Antibody Fv design against a Comamonadaceae TonB

A tryptophan on a helix, flanked by a glutamate and an arginine, marked the site where this antibody Fv was modelled. The target was the energy transducer TonB from Comamonadaceae, possibly a single domain of it. All structures were computed, and whether an edit strengthened, weakened or maintained binding was likewise predicted, not measured.

Target sequence: MVAAPSAAETPQDYKQDAARHLYAAYAPLVRKGKLEPLLYGVAIVETELDVDGKVLGVQILRPPAAPEVGPWIVRMIQAASPLPAPARMGPGRFTEIWLVERAGTFQLDTLSEGQN

Starting Fv: VH: QVQLQQSDAELVKPGASVKISCKASGYDFKYFAIHWAKQKPEQGLEWIGYIVPVDDTTKYNEKFKGKATLTADKSSSTAYMQLNSLTSEDSAVYFCKRELGDHWGQGTTLTVSS VL: DIQMTQSPASLSVSVGETVTITCRASENIDNNLAWYQQKQGKSPQLLVYAADKLADGVPSRFSGSGSGTQYSLKINSLQSEDFGSYYCQHDDEDSLTFGGGTRLEIK

Here is the predicted structure of the unmutated complex.
């Protein structure tokens, strides 16, 4: 499914469109409401895109406590490629914080509903 | 609820092949790796390998290359492990396990006997 | 290749005693260590993940500790249902490594 191009001009604004794309792609896995008090893994992830929103690479900048969470996040981002084309921002990189629960449900910090 | 249901026990002859199944339910099968492990009687656990169903990426413990072949069928949410050229050393209980959390199949006992 | 050395291989203890099982990694594993309990004829069950975090439903008499290359599972005031085998497990990015196991038997 090809997302509409993003109108964002900066990586900070672009991450909003990317997060919504990921939520649409993985709706059954998105935690509704507040996250559990103890998360299985929290990771800071950098994603590189080409001009069409194709994922060129994913780098874990801050590894999660449960390290199996890292490779799982990378696969999820790669499988959601292409992301919204960064039509105004151009090809580049953006960061996101993934908040992952033991069951494999998650929220992204950009759209987080908080934690209990 | 995440569940992994493995196929029934097998009794096979040396030299044969066997295919053990691991049917997943309660989650989106294609995005989570399935690991396999071997446990001989009175011995510990040995990791065999994993498969990622979305793209069929596999990784094998070097000890099991050529012995085990891992596949997945996304349409039935089932992972498979085929064991070839069976000998008595392959007699064991085999487990599947989903990545992320504590999700194990119940085990499949394989007995290789002439 | 990370090797996990688990000790002791077996223990014979009485109900009410305190038990410590150790696991040593061949290199720093940054708390990426889990402990599993396995009863005879059953699949392993997670007790501890990330070295010191108790899995849901696990009694507080179990605790994990350690860092770097040295890790421990402690069982305070052993109960009759605690007998069985225990395994440490390291999850490397693209492989799993199990310790050799500790069989905990009633004295």

Numbering ran sequentially along each chain, without an antibody scheme. In the starting model, target W72 met heavy-chain Y31, F32, E99 and L100, while the light chain lay against target L38, Y40, P67, P71 and R102. Each round edited the incumbent, the best design so far, and was compared with it.

Round 1, light-chain A55E/D91N, was expected to enhance affinity. In CDR-L2, A55 had only grazed target R102, whereas glutamate formed a salt bridge with it. In CDR-L3, asparagine removed a negative charge from beside target E68. Heavy-chain G101 also gained a backbone hydrogen bond to target Y40. Both edits plausibly improved the charge match, though their shares were unknown, and the pair entered the incumbent.

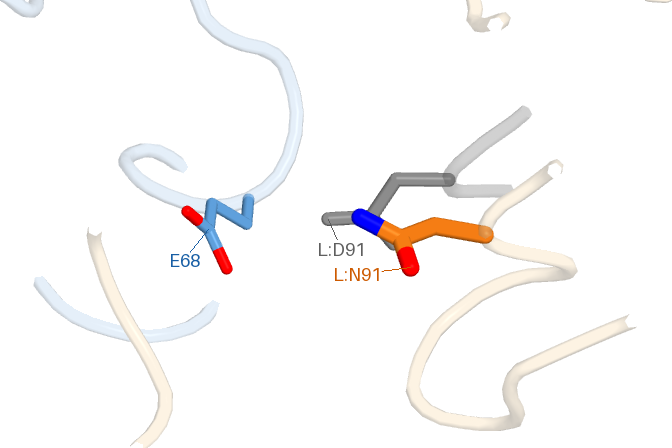
Light-chain D91N beside target E68, with the old side chain gray, the new one orange and target residues blue. These views use one predicted model apiece and draw its polar contacts as dashes; the text counts only contacts that most of the models share.

Light-chain L54F, in round 2, was expected to leave affinity about unchanged. Neither side chain at this CDR-L2 position made steady contact with the target, and leucine stayed.

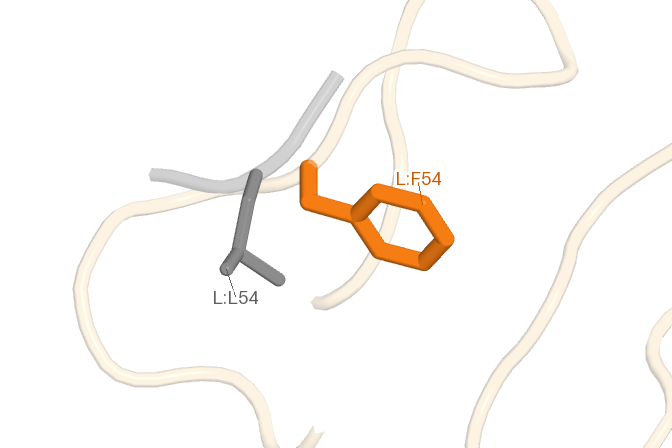
Light-chain L54F, with no target residue near enough to draw.

In round 3, heavy-chain E99Y was expected to reduce affinity. This CDR-H3 glutamate had formed a salt bridge with target R75. Tyrosine instead lay against target E68 and W72 and hydrogen-bonded to the E68 backbone, which apparently did not repay the lost charge pair. Glutamate was kept.

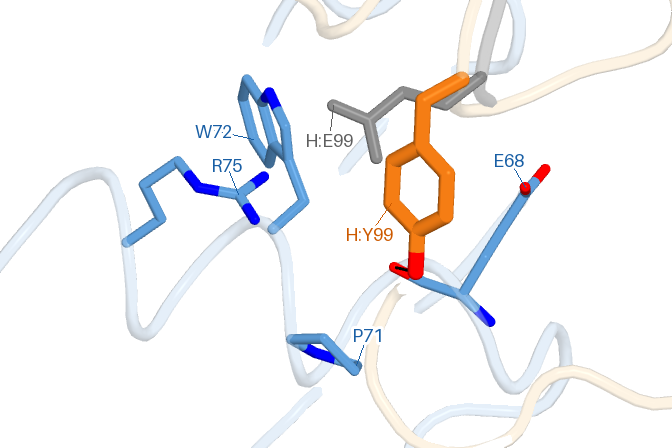
Heavy-chain E99Y with target E68, P71, W72 and R75.

Round 4 brought heavy-chain Y31A/G101Q and an expected reduction in affinity. Alanine in CDR-H1 gave up the tyrosine's packing against target Y26 and L29 and its backbone hydrogen bond to R75. Glutamine in CDR-H3 reached target R102, but the bond to Y40 disappeared, as did that from heavy-chain R98 to the target A103 backbone. Either edit could have been responsible, and both were dropped.

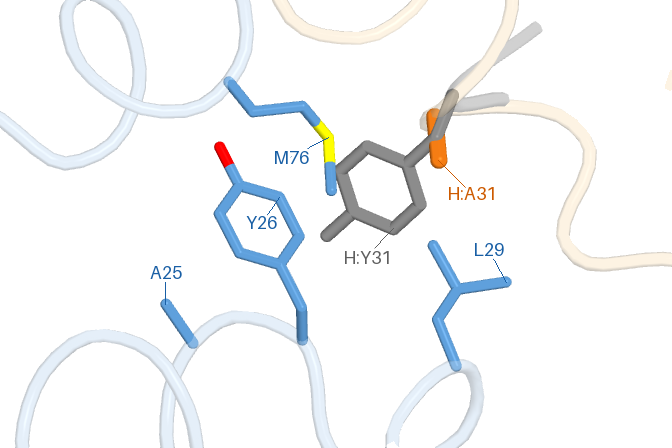
Heavy-chain Y31A with target A25, Y26, L29 and M76.

Heavy-chain L100D, in round 5, was expected to reduce affinity sharply. The CDR-H3 leucine had nestled against target E68, V69 and W72, and with aspartate the complex could not be modelled confidently. A carboxylate probably suited neither the hydrophobic surroundings nor the nearby glutamate. Leucine remained.

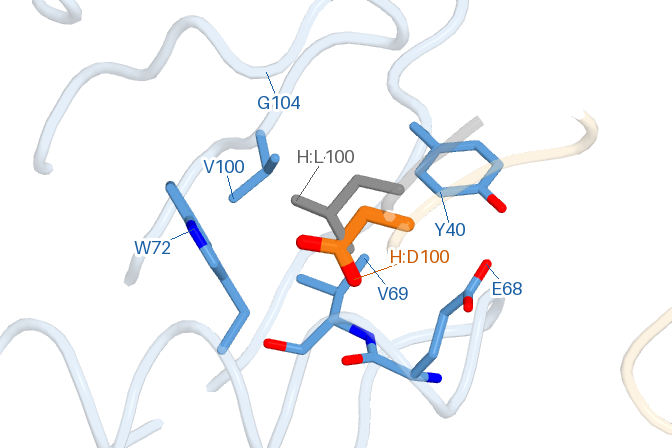
Heavy-chain L100D with target Y40, E68, V69, W72, V100 and G104.

Round 6 combined heavy-chain V52D with light-chain N91D and was expected to reduce affinity. In CDR-H2, valine's packing against target R75 became a salt bridge, while light-chain D91 put a negative charge back beside target E68. Renewed repulsion, or the cost of stripping water from D52, may have outweighed the new bridge. Neither edit was retained.

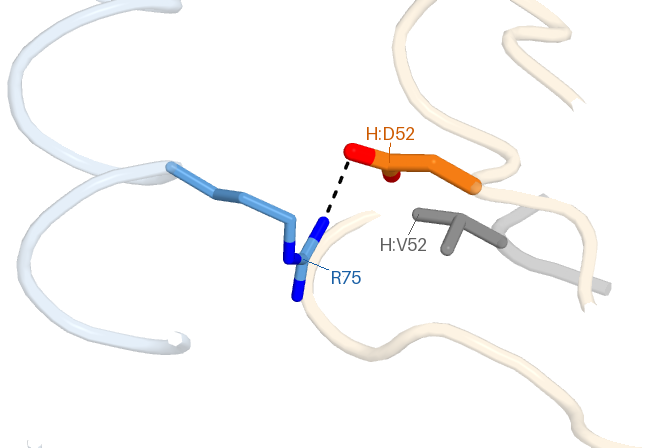
Heavy-chain V52D beside target R75.

With heavy-chain D28L in round 7, affinity was expected to be greatly enhanced. The CDR-H1 aspartate had merely brushed target P28 and L29, whereas leucine packed against both and against Y26, probably a better match for this nonpolar patch. The Fv also shifted: heavy-chain Y31 traded target L29 for A79, heavy-chain V54 reached target R75, and heavy-chain G101 lost its bonds to target Y40 and E68. This design became the incumbent.

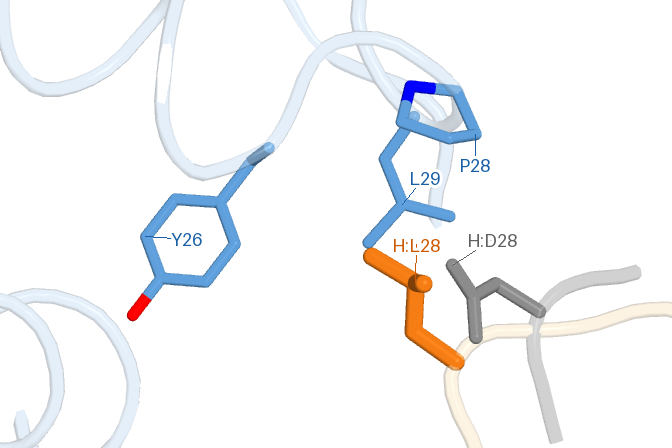
Heavy-chain D28L with target Y26, P28 and L29.

Round 8, heavy-chain L28W, was expected to reduce affinity severely. Tryptophan touched the same target residues as leucine, but heavy-chain Y31 lost its hold on target R75 and A79, and heavy-chain V54 left R75. Heavy-chain G101 regained its earlier bonds, suggesting that the bulky ring partly undid the shift. Leucine stayed.

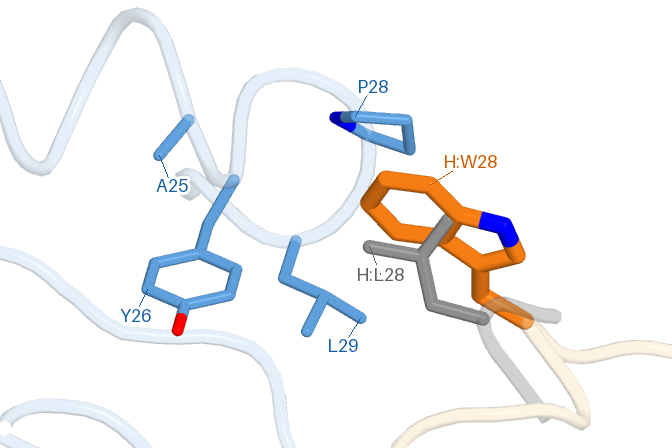
Heavy-chain L28W with target A25, Y26, P28 and L29.

In round 9, heavy-chain L28F/G101N with light-chain E93D was expected to reduce affinity substantially. Phenylalanine kept target P28 and L29 but missed Y26, and the CDR-L3 aspartate lost the glutamate's packing against target P67 and P71. Asparagine made contacts with target Y40, E68 and R102, and light-chain D56 gained a salt bridge to R102. These gains apparently fell short, and the set was discarded.

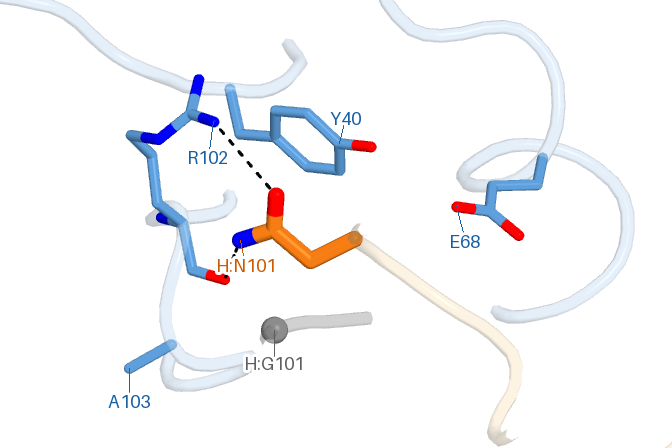
Heavy-chain G101N with target Y40, E68, R102 and A103.

Round 10 tested light-chain E93D alone, and a large reduction in affinity was expected. Aspartate kept the charge but, one methylene shorter, no longer rested on target P67 and P71. Heavy-chain V54 and L100 also lost contact with target R75 and Y40, respectively. Reach therefore seemed important, and this edit alone could have explained much of the previous result. Glutamate remained.

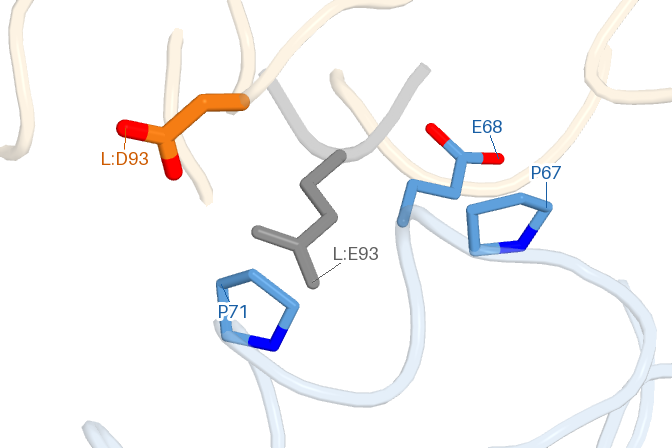
Light-chain E93D with target P67, E68 and P71.

Heavy-chain Y31R, in round 11, was expected to reduce affinity greatly. Arginine still lay against target Y26 and M76, but lost A79 and the backbone hydrogen bond to R75, and packing elsewhere loosened. A positive charge probably fitted poorly on a largely nonpolar surface next to target R75. The edit was dropped.

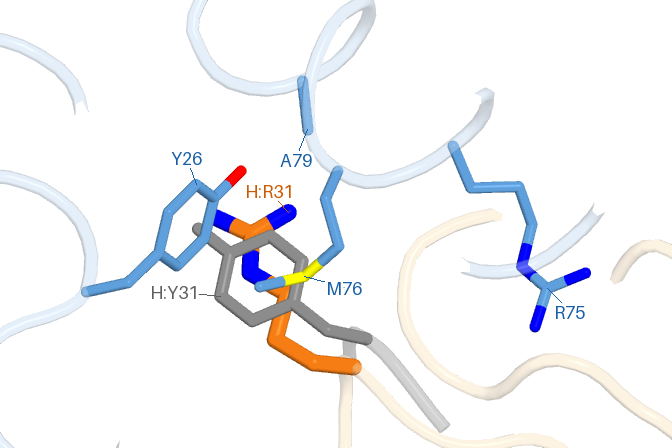
Heavy-chain Y31R with target Y26, R75, M76 and A79.

For heavy-chain Y31F in round 12, the expectation was reduced affinity. Phenylalanine preserved the packing against target Y26, M76 and A79 and the backbone bonds to W72 and R75, so the contacts did not explain the cost of removing the hydroxyl. The incumbent kept its tyrosine.

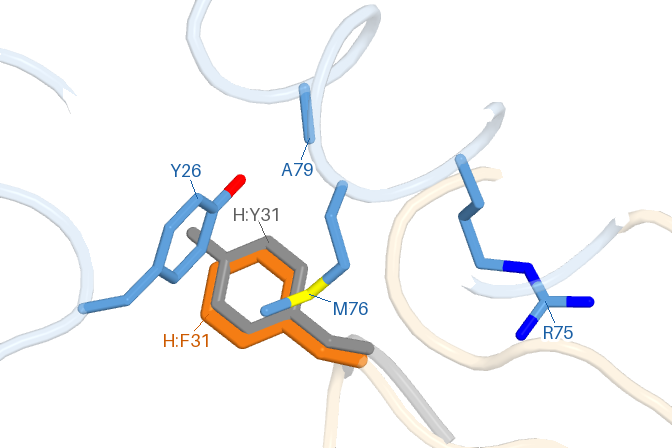
Heavy-chain Y31F with target Y26, R75, M76 and A79.

Round 13 joined heavy-chain Y31L to light-chain E55L/N91H and was expected to leave affinity much the same. Heavy-chain L31 held target Y26 and M76 but lost A79 and the bond to W72. Light-chain L55 gave up the salt bridge with target R102, while H91 packed against target E68 and hydrogen-bonded to it. Gains and losses may have cancelled, and the incumbent stood.

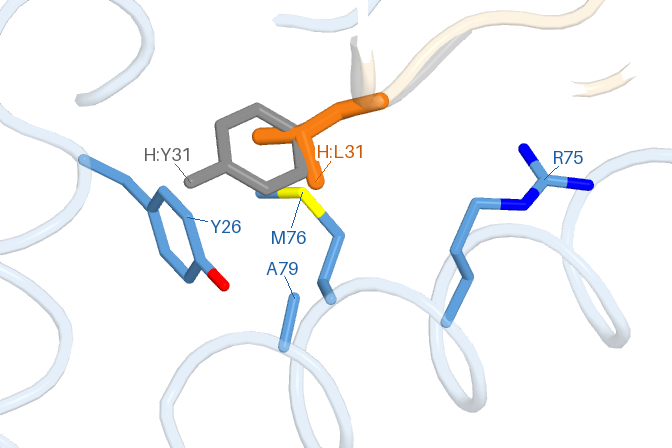
Heavy-chain Y31L with target Y26, R75, M76 and A79.

In round 14, heavy-chain Y31I/A33R with light-chain D30Y was expected to enhance affinity. Isoleucine lost target A79 and the bond to W72, but packed against R75 as well as Y26 and M76. In CDR-H1, R33 placed a positive charge near target R75, which alanine had hardly touched. Position 30 in CDR-L1 made no steady contact before or after. The contacts offered no clear explanation, and no single edit could be credited. All three passed into the incumbent.

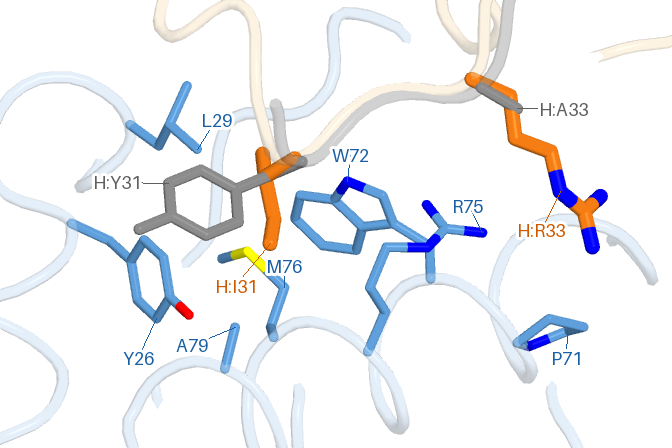
Heavy-chain Y31I/A33R with target Y26, L29, P71, W72, R75, M76 and A79.

Round 15, heavy-chain I31D/E99V with light-chain E93M, was expected to reduce affinity steeply. No reliable complex emerged, so the new contacts were unknown. The edits put a charge where isoleucine had met target Y26 and M76, removed the salt bridge partner of R75, and replaced the glutamate lying on P67 and P71. Any of these could have contributed, and none was kept.

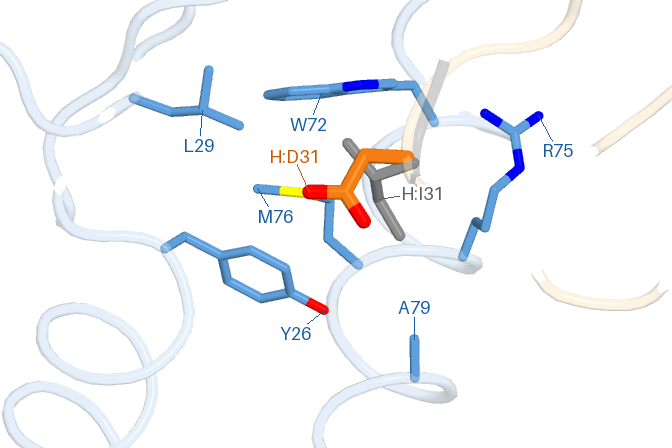
Heavy-chain I31D, laid onto the earlier design's pose, with target Y26, L29, W72, R75, M76 and A79.

Heavy-chain L28I/E99Y with light-chain K53F, in round 16, was expected to reduce affinity markedly. Previously, heavy-chain L28 had rested on target Y26, E99 had paired with target R75, and light-chain K53 in CDR-L2 had lain against target L38. The variant could not be placed with confidence. E99Y had already been unfavorable alone, but the other edits may have added to the loss. The incumbent was unchanged.

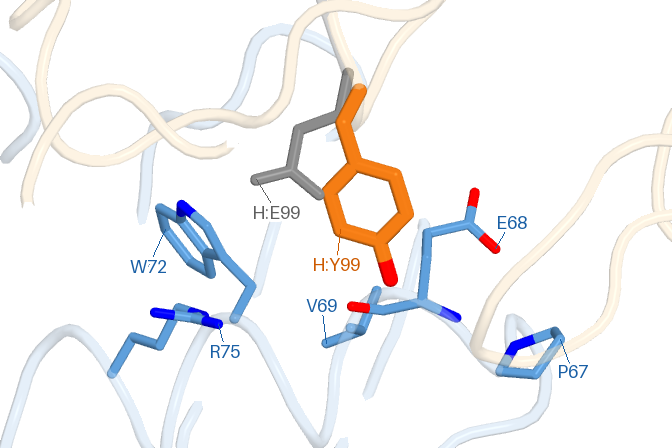
Heavy-chain E99Y with target P67, E68, V69, W72 and R75.

The best design overall came from round 14 and carried heavy-chain D28L/Y31I/A33R and light-chain D30Y/A55E/D91N. Its interface was modelled confidently, and it was expected to have greatly enhanced affinity over the starting Fv.

Final Fv: VH: QVQLQQSDAELVKPGASVKISCKASGYLFKIFRIHWAKQKPEQGLEWIGYIVPVDDTTKYNEKFKGKATLTADKSSSTAYMQLNSLTSEDSAVYFCKRELGDHWGQGTTLTVSS VL: DIQMTQSPASLSVSVGETVTITCRASENIYNNLAWYQQKQGKSPQLLVYAADKLEDGVPSRFSGSGSGTQYSLKINSLQSEDFGSYYCQHNDEDSLTFGGGTRLEIK

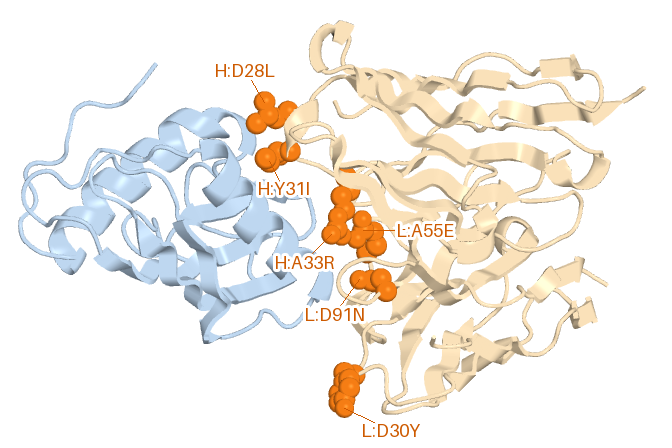
The whole final complex, with the target pale blue, the Fv pale orange and side chains that differ from the start as orange spheres.

The predictions favored hydrophobic cover around target W72, supplied by heavy-chain L100 and the untested F32, and a leucine at heavy-chain 28 against target Y26. Heavy-chain 31 accommodated tyrosine or, alongside other edits, leucine or isoleucine against target Y26 and M76. Glutamate was preferred at heavy-chain 99, pairing with target R75, and at light-chain 93, reaching target P67 and P71. With less certainty, since these were never changed alone, the predictions favored a neutral polar residue at light-chain 91 near target E68 and glutamate at light-chain 55, although its bridge to target R102 was not among the final model's contacts. They disfavored aspartate or a bulky ring at heavy-chain 28, arginine or phenylalanine at heavy-chain 31, tyrosine at heavy-chain 99, aspartate at heavy-chain 100, and shortening light-chain E93.